Q: A tryptophan on one strand of the target stands out at this site. The target is the thiol:disulfide interchange protein DsbG from Acidithiobacillus: MDPNCIWCHRFYEKAMPLVRSGKLHLRVALVGYLKPTSAAKAAAILAAENPAQALAFDESHFNVITEEGGIRPDYQAPLAIRRAVSDNTQLLAETGEEATPTLLYYTKAKRWHLQHGLGLLGLHNILATIA

The starting design is a 94-residue minibinder: DYEKYGFTVVMAFTDDGKLSFRVLISKDKKTVLFVLKAGGETYEYEFPRSDREAFEKILEEVLRILKENGVDDENLRLIRIASRLAVSDKIVEL

A model of the two together, with the target as the first chain:
């Protein structure tokens, strides 16, 4: 996910009820490529004492008009955190498209599936396919 | 048994159970275990989570064995990405 991505924000809104009810478990790799502030916002989230709450803050204060996450960028985050955001961003590029959100899940067909964006199938169909 | 490990991800598995690859993270979050079953053999690779060189070397060997056992190149590519994500300690857990 990129903190400034409106499609990541839409995914987050749809996914979190399922996470809270225990129907879905999410592991989120934060990337910083969409906007000049993206990497620093991702670093702010990862450096936070509670990264999950920091991500929730970014998404709950998301400005859908400007397409900007609400967390304050941290340009002075530890080098290890800033490098982790860069490594995640490079890993996204290795998927073949710099698209967010990108979903990676293991299927009932015993194959990994990679999906750029929500696609036509939506979240409910992804849940039916996950192993 | 793997009771000292608190996090497990299945990376590959065949219906007959003859081929499988799992990634396990210790409960203290500092040790990685790769468990590969192939050709009637079980291979266990334990290394420090911080050891990037060991991770890359061992992963390449596992991917080679998976390929020899019929895993296609696209799934090998995704298994590599999934393994990097599973071992990463810079992931937001929700």
């Amino acid at each position: 996910m990129d903190p400034n991505c409106i499609w990541c924000h839409r995914f987050y809104e749809k996914a979190m009820p399922l996470v809270r009810s225990g129907k879905l478990h999410l592991r989120v790799a934060l990337v910083g490529y969409l906007k000049p502030t993206s990497a620093a916002k991702a670093a702010a989230i990862l450096a936070a004492e509670n990264p999950a709450q920091a991500l929730a803050f970014d998404e709950s204060h998301f400005n859908v008009i400007t397409e900007e996450g609400g967390i304050r960028p941290d340009y002075q985050a530890p080098l290890a955190i800033r490098r982790a955001v860069s490594d995640n961003t490079q890993l996204l590029a290795e998927t073949g498209e710099e698209a967010t959100p990108t979903l990676l899940y293991y299927t009932k067909a015993k194959r990994w599936h990679l999906q750029h964006g929500l696609g036509l199938l939506g979240l409910h169909n992804i849940l039916a396919t996950i192993a | 048994d793997y009771e000292k490990y608190g996090f497990t991800v299945v990376m590959a598995f065949t219906d007959d159970g003859k081929l499988s690859f799992r990634v396990l993270i210790s409960k203290d979050k500092k040790t990685v275990l790769f468990v590969l079953k192939a050709g009637g053999e079980t291979y266990e690779y334990e290394f420090p989570r911080s050891d990037r060189e060991a991770f890359e070397k061992i992963l390449e060997e596992v991917l080679r064995i998976l390929k020899e056992n019929g895993v296609d190149d696209e799934n090998l590519r995704l298994i590599r990405i999934a393994s990097r994500l599973a071992v990463s300690d810079k992931i937001v857990e929700l």

What kind of evidence is there?

A: All structures and binding outcomes here are computed predictions, and none is measured.

Q: The first trial swaps L to F at position 78 and A to E at position 86, both in the binder's second helix. L78 rests against the target's L104, W112, H113 and L114, while A86 grazes its R27. What happens to the bound state?

A: It is predicted to be about as stable, so the parent sequence, the best design so far, stays. F78 loses target H113, and E86 forms a salt bridge with target R27. The binder's first strand gives up several contacts while others appear, so gains and losses may cancel.

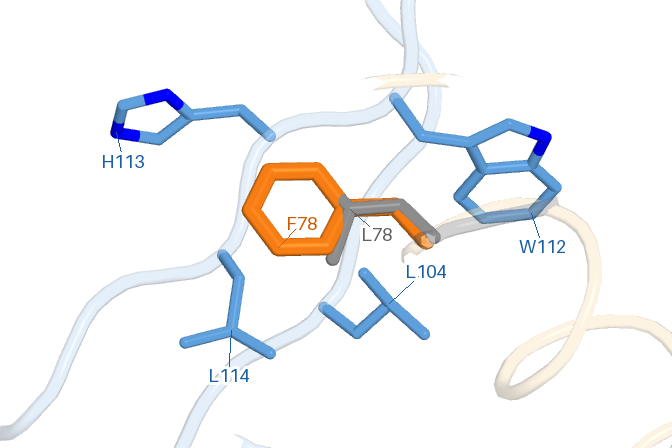
L to F at position 78, with the old side chain gray, the new one orange and target L104, W112, H113 and L114 blue. Each close-up shows one of several predicted models, with close polar atoms joined by dashes; only those that persist from model to model count as bonds in the text.

Q: In that helix, R77 hydrogen-bonds to the backbone of target E94 and T95. Is R to M at position 77 neutral?

A: Yes, neutral in the prediction, and it is not kept. M77 only brushes E94, suggesting those bonds add little.

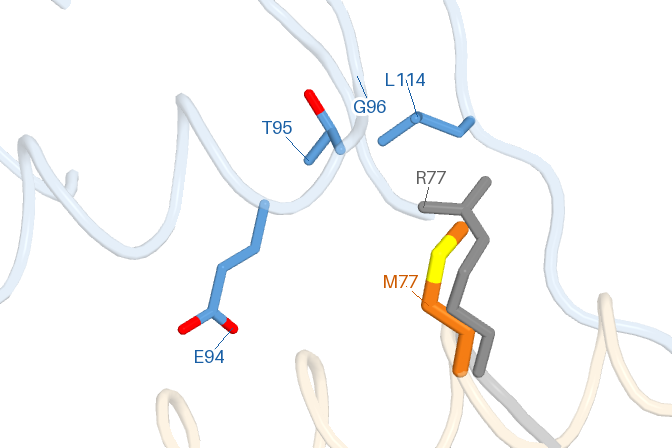
R to M at position 77, with target E94, T95, G96 and L114.

Q: Nearby, binder N75 leans on target R111. How does N to I at position 75 alter recognition?

A: Predicted recognition worsens greatly, and the swap is dropped. The binder cannot be placed reliably, so there are no contacts to interpret. The position may need a polar or unbranched side chain.

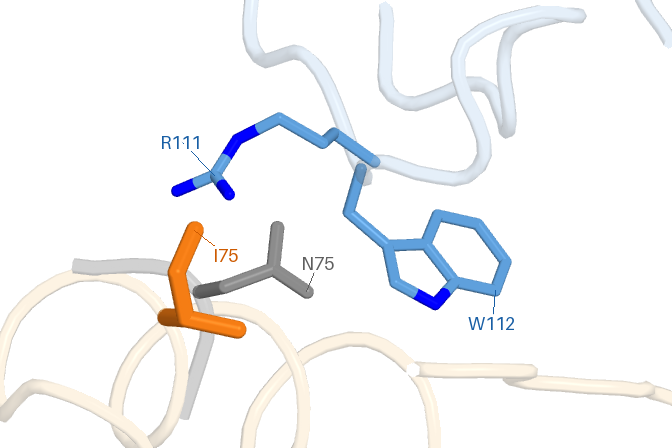
N to I at position 75, with target R111 and W112.

Q: D15, on the binder's first strand, forms a salt bridge with target K110. How would D to E at position 15 fare?

A: Likely on par with the parent sequence, which stays. E15 hardly meets K110, so the bridge seems dispensable.

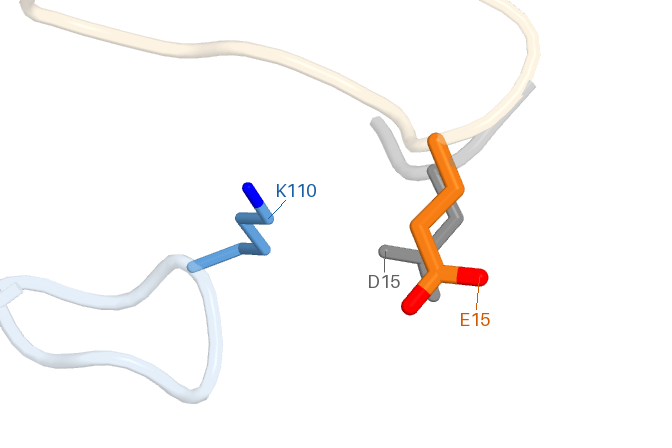
D to E at position 15, with target K110.

Q: The binder's loop residue I91 touches target R27, V28 and A29, and its terminal L94 touches target L26, V28, A52 and L55. With I to W at position 91 and L to V at position 94, is it less sticky?

A: Yes, it is predicted to be less sticky, and neither is kept. W91 retains only R27. V94 holds L26 and gains target M16 but loses the other three. Reduced packing may be the cause, though the blame cannot be divided.

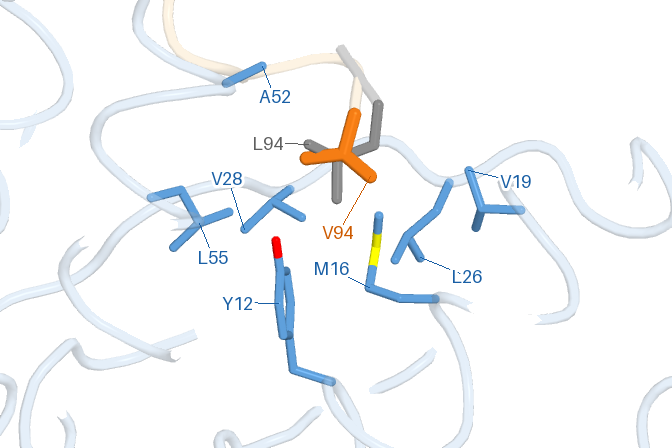
L to V at position 94, with target M16, L26, V28, A52 and L55.

Q: F7, on the binder's first strand, lies against target R27. Does F to Y at position 7 gain or lose affinity?

A: Neither, as modelled, so F7 stays. Y7 has no lasting target contact, which suggests that touching R27 from here matters little.

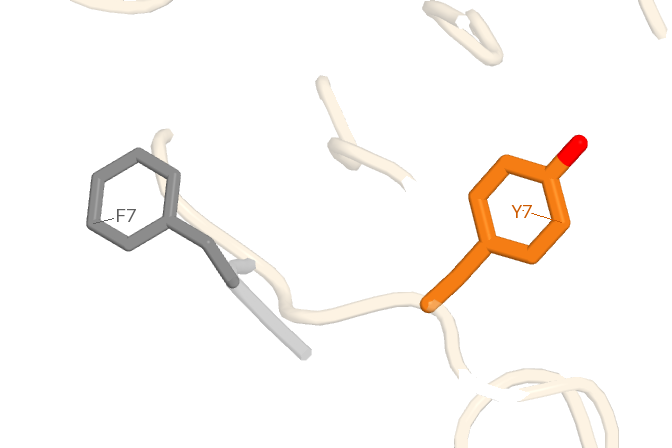
F to Y at position 7, with the old binder laid onto the new pose and no target residue close enough to draw.

Q: Binder L94 sits among those nonpolar target residues and pairs its backbone with L26. What does L to K at position 94 do to the bound state?

A: Its computed stability is essentially unaltered, and L94 stays. K94 keeps the backbone bond, lies against target Y12, M16 and A52, and hydrogen-bonds to Y12. Lysine's long stem plausibly substitutes for leucine.

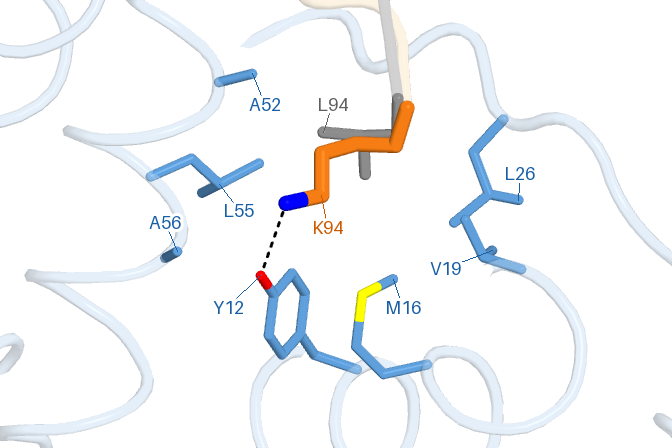
L to K at position 94, with target Y12, M16, L26 and A52.

Q: L85, in the binder's second helix, touches target L91 and makes a backbone hydrogen bond to target R27. Is L to F at position 85 neutral?

A: No, it is predicted to be detrimental and is dropped. F85 keeps both contacts and adds target A29, so contacts do not explain the loss. The ring may be too bulky.

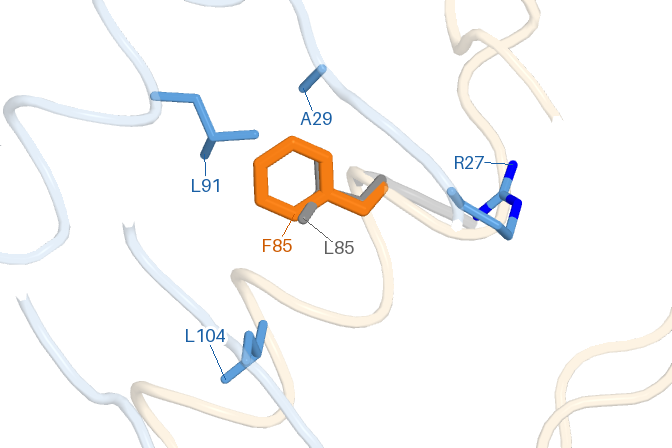
L to F at position 85, with target R27, A29, L91 and L104.

Q: Back at binder N75, beside target R111, how does N to Q at position 75 alter recognition?

A: Predicted recognition improves, and Q75 joins the parent sequence. It keeps R111, adds packing against target W112 and hydrogen-bonds to that residue's backbone. One extra methylene probably brings the amide within reach of a bond that isoleucine's side chain cannot make.

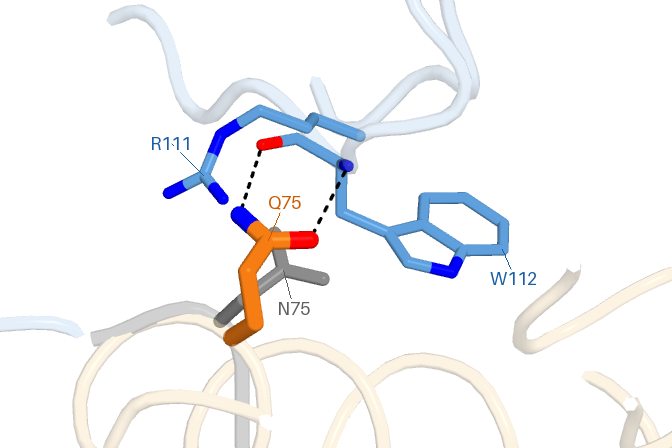
N to Q at position 75, with target R111 and W112.

Q: T8, on the binder's first strand, has no consistent target contact. How would T to V at position 8 fare?

A: Likely worse than the parent sequence, so T8 stays. V8 also lacks a partner, but binder M11 loses its backbone bond to target W112, among other changes. The strand may shift.

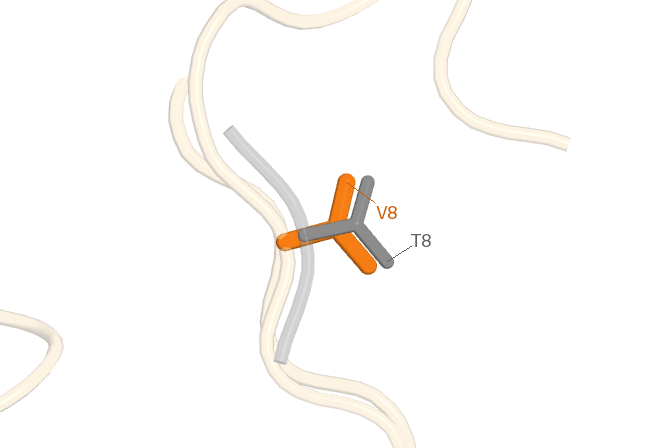
T to V at position 8, with no target residue close enough to draw.

Q: Binder F13 touches target K110. V92, on the binder's last strand, pairs with target V28 and contacts L30, P51 and A52. Do F to L at position 13 and V to I at position 92 make it less sticky?

A: Yes, less sticky by prediction, and both are dropped. Those contacts persist and I92 adds target L46, so they offer no explanation, and neither swap can be singled out.

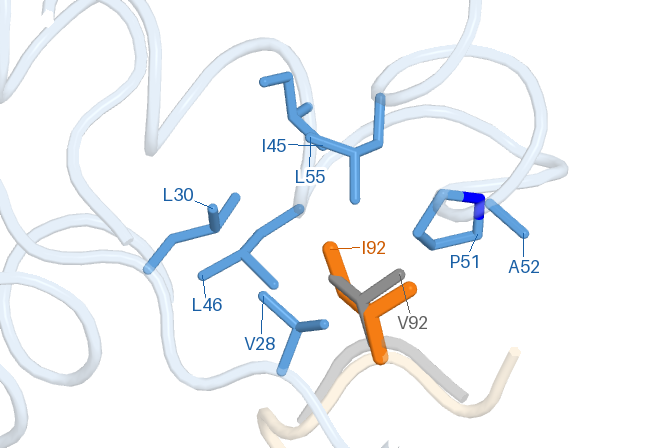
V to I at position 92, with target V28, L30, L46, P51 and A52.

Q: Binder F7 still rests on target R27. Does F to L at position 7 gain or lose affinity?

A: It loses predicted affinity and is not kept. L7 leaves the target, and binder L94 loses a backbone bond to target H25. Since tyrosine gives up R27 harmlessly, an aromatic ring may matter for the binder's own structure.

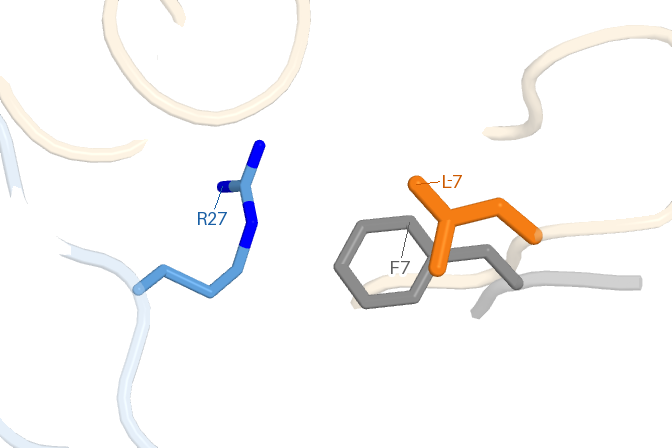
F to L at position 7, with target R27.

Q: On the same strand, V10 skims target Y106 and W112. How does V to R at position 10 affect the bound state?

A: The modelled bound state is destabilised, so V10 stays. R10 engages no further, while binder F13 loses target K110 and binder L94 loses its H25 bond. The effect looks indirect, perhaps because valine suits a strand better.

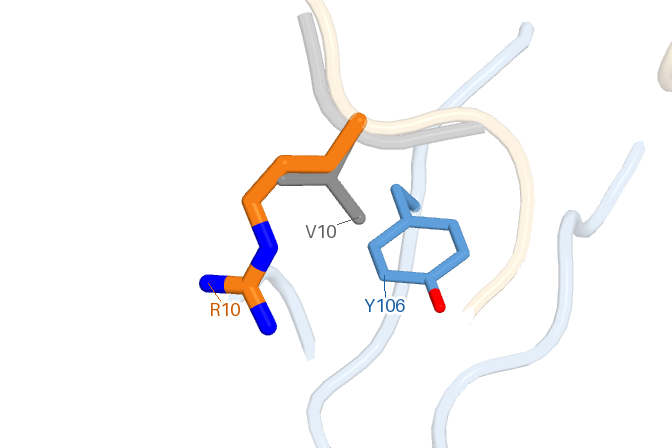
V to R at position 10, with target Y106.

Q: Its neighbour V9 presses against target W112. Is V to T at position 9 neutral?

A: No, it is computed to be detrimental and is dropped. T9 has no stable target contact, and the bond to target H25 goes again. A hydroxyl probably suits this spot less than a methyl does.

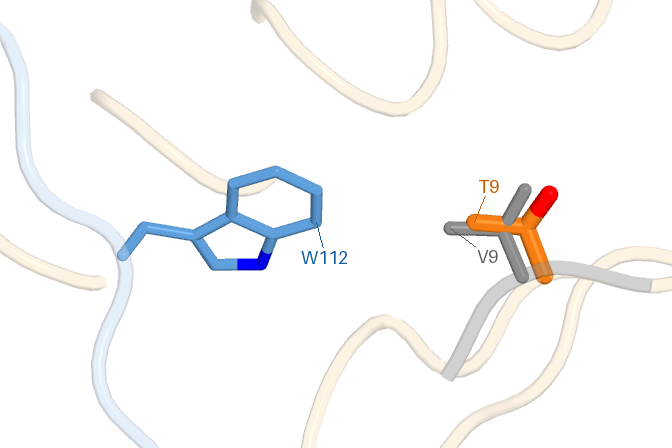
V to T at position 9, with target W112.

Q: Further along, binder A12 just reaches target Y106. How does A to R at position 12 alter recognition?

A: Recognition is predicted to improve, and R12 is carried forward. It lies against Y106 and takes over binder M11's backbone bond to target W112. Binder T14 gains a backbone bond to Y106, while F7 and V9 lose their target contacts. The strand seems to realign along the target.

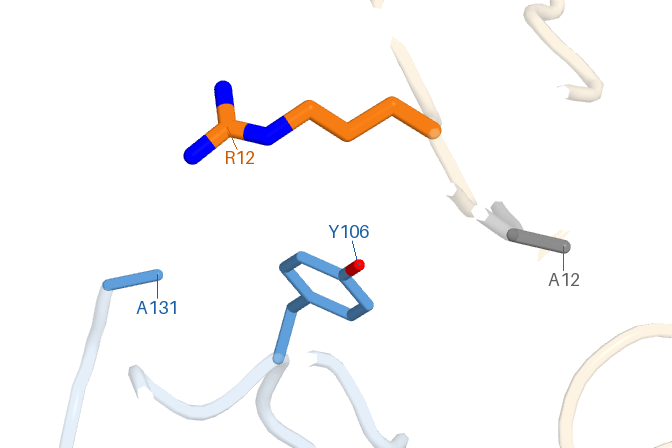
A to R at position 12, with target Y106 and A131 and the old binder laid onto the new pose.

Q: I79, in the binder's second helix, only grazes target W112. How would I to F at position 79 fare?

A: Likely far worse than the parent sequence, which stays. F79 makes no lasting target contact, R12's backbone bond moves from target W112 to Y106, and T14's is lost. The ring may disturb how the binder's helix supports its first strand.

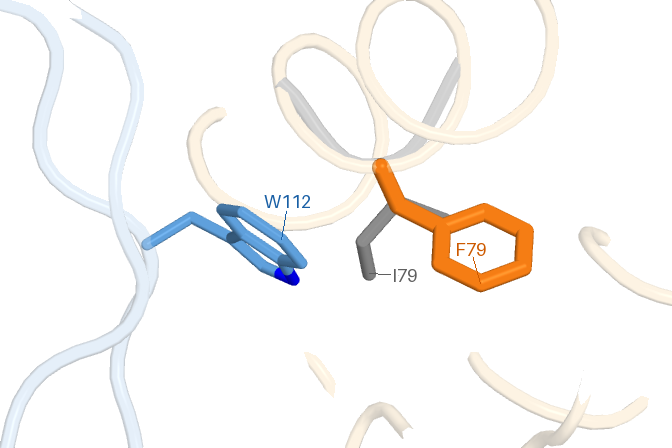
I to F at position 79, with target W112.

Q: K37, on the binder's third strand, has no regular target contact, and R84, in its second helix, forms a salt bridge with target E94. Do K to R at position 37 and R to K at position 84 make it less sticky?

A: No, it is predicted to be stickier, and both are kept. R37 stays clear of the target. K84 keeps the bridge and rests on target L91, while binder I81 gains contact with target T95. Closer helix packing may help, but neither swap is tested alone.

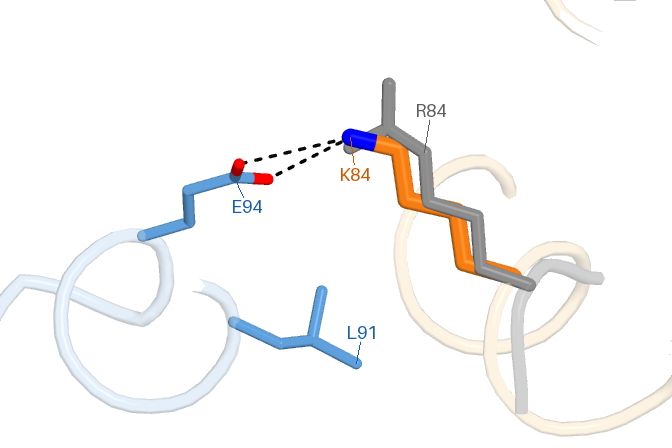
R to K at position 84, with target L91 and E94.

Q: Which design is best overall?

A: The one carrying R12, R37, Q75 and K84 is predicted to be far better than the start, with a confidently modelled interface: DYEKYGFTVVMRFTDDGKLSFRVLISKDKKTVLFVLRAGGETYEYEFPRSDREAFEKILEEVLRILKENGVDDEQLRLIRIASKLAVSDKIVEL

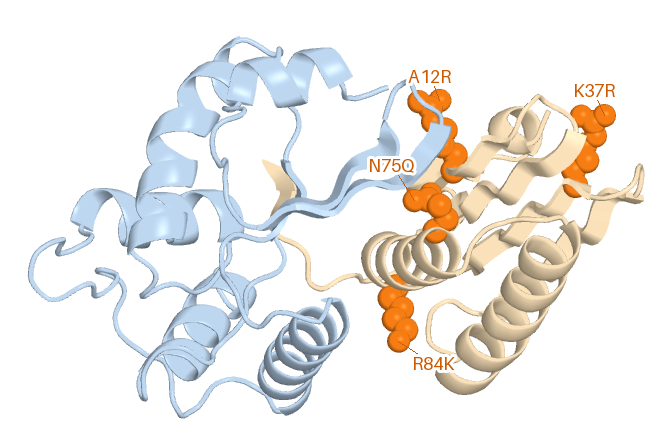
The final complex, with the target pale blue, the binder pale orange and side chains that differ from the start as orange spheres.

Q: What does this target want from a binder?

A: Around the target's W112, the predictions favor nonpolar binder residues M11, L78 and A82, a glutamine at 75 that reaches the target backbone, and arginine at 12 on a backbone-bonded strand. They favor aliphatic binder I81 and L85 against target L91, with a positive charge at 84 facing target E94. The binder's V92 and L94 pair with the backbone of target V28 and L26, and lysine also serves at 94.

The predictions disfavor isoleucine at binder position 75 and phenylalanine at 79 most strongly, and also phenylalanine at 85. On the first strand, they favor keeping an aromatic ring at 7 along with T8, V9 and V10, even though these make little direct contact with the target.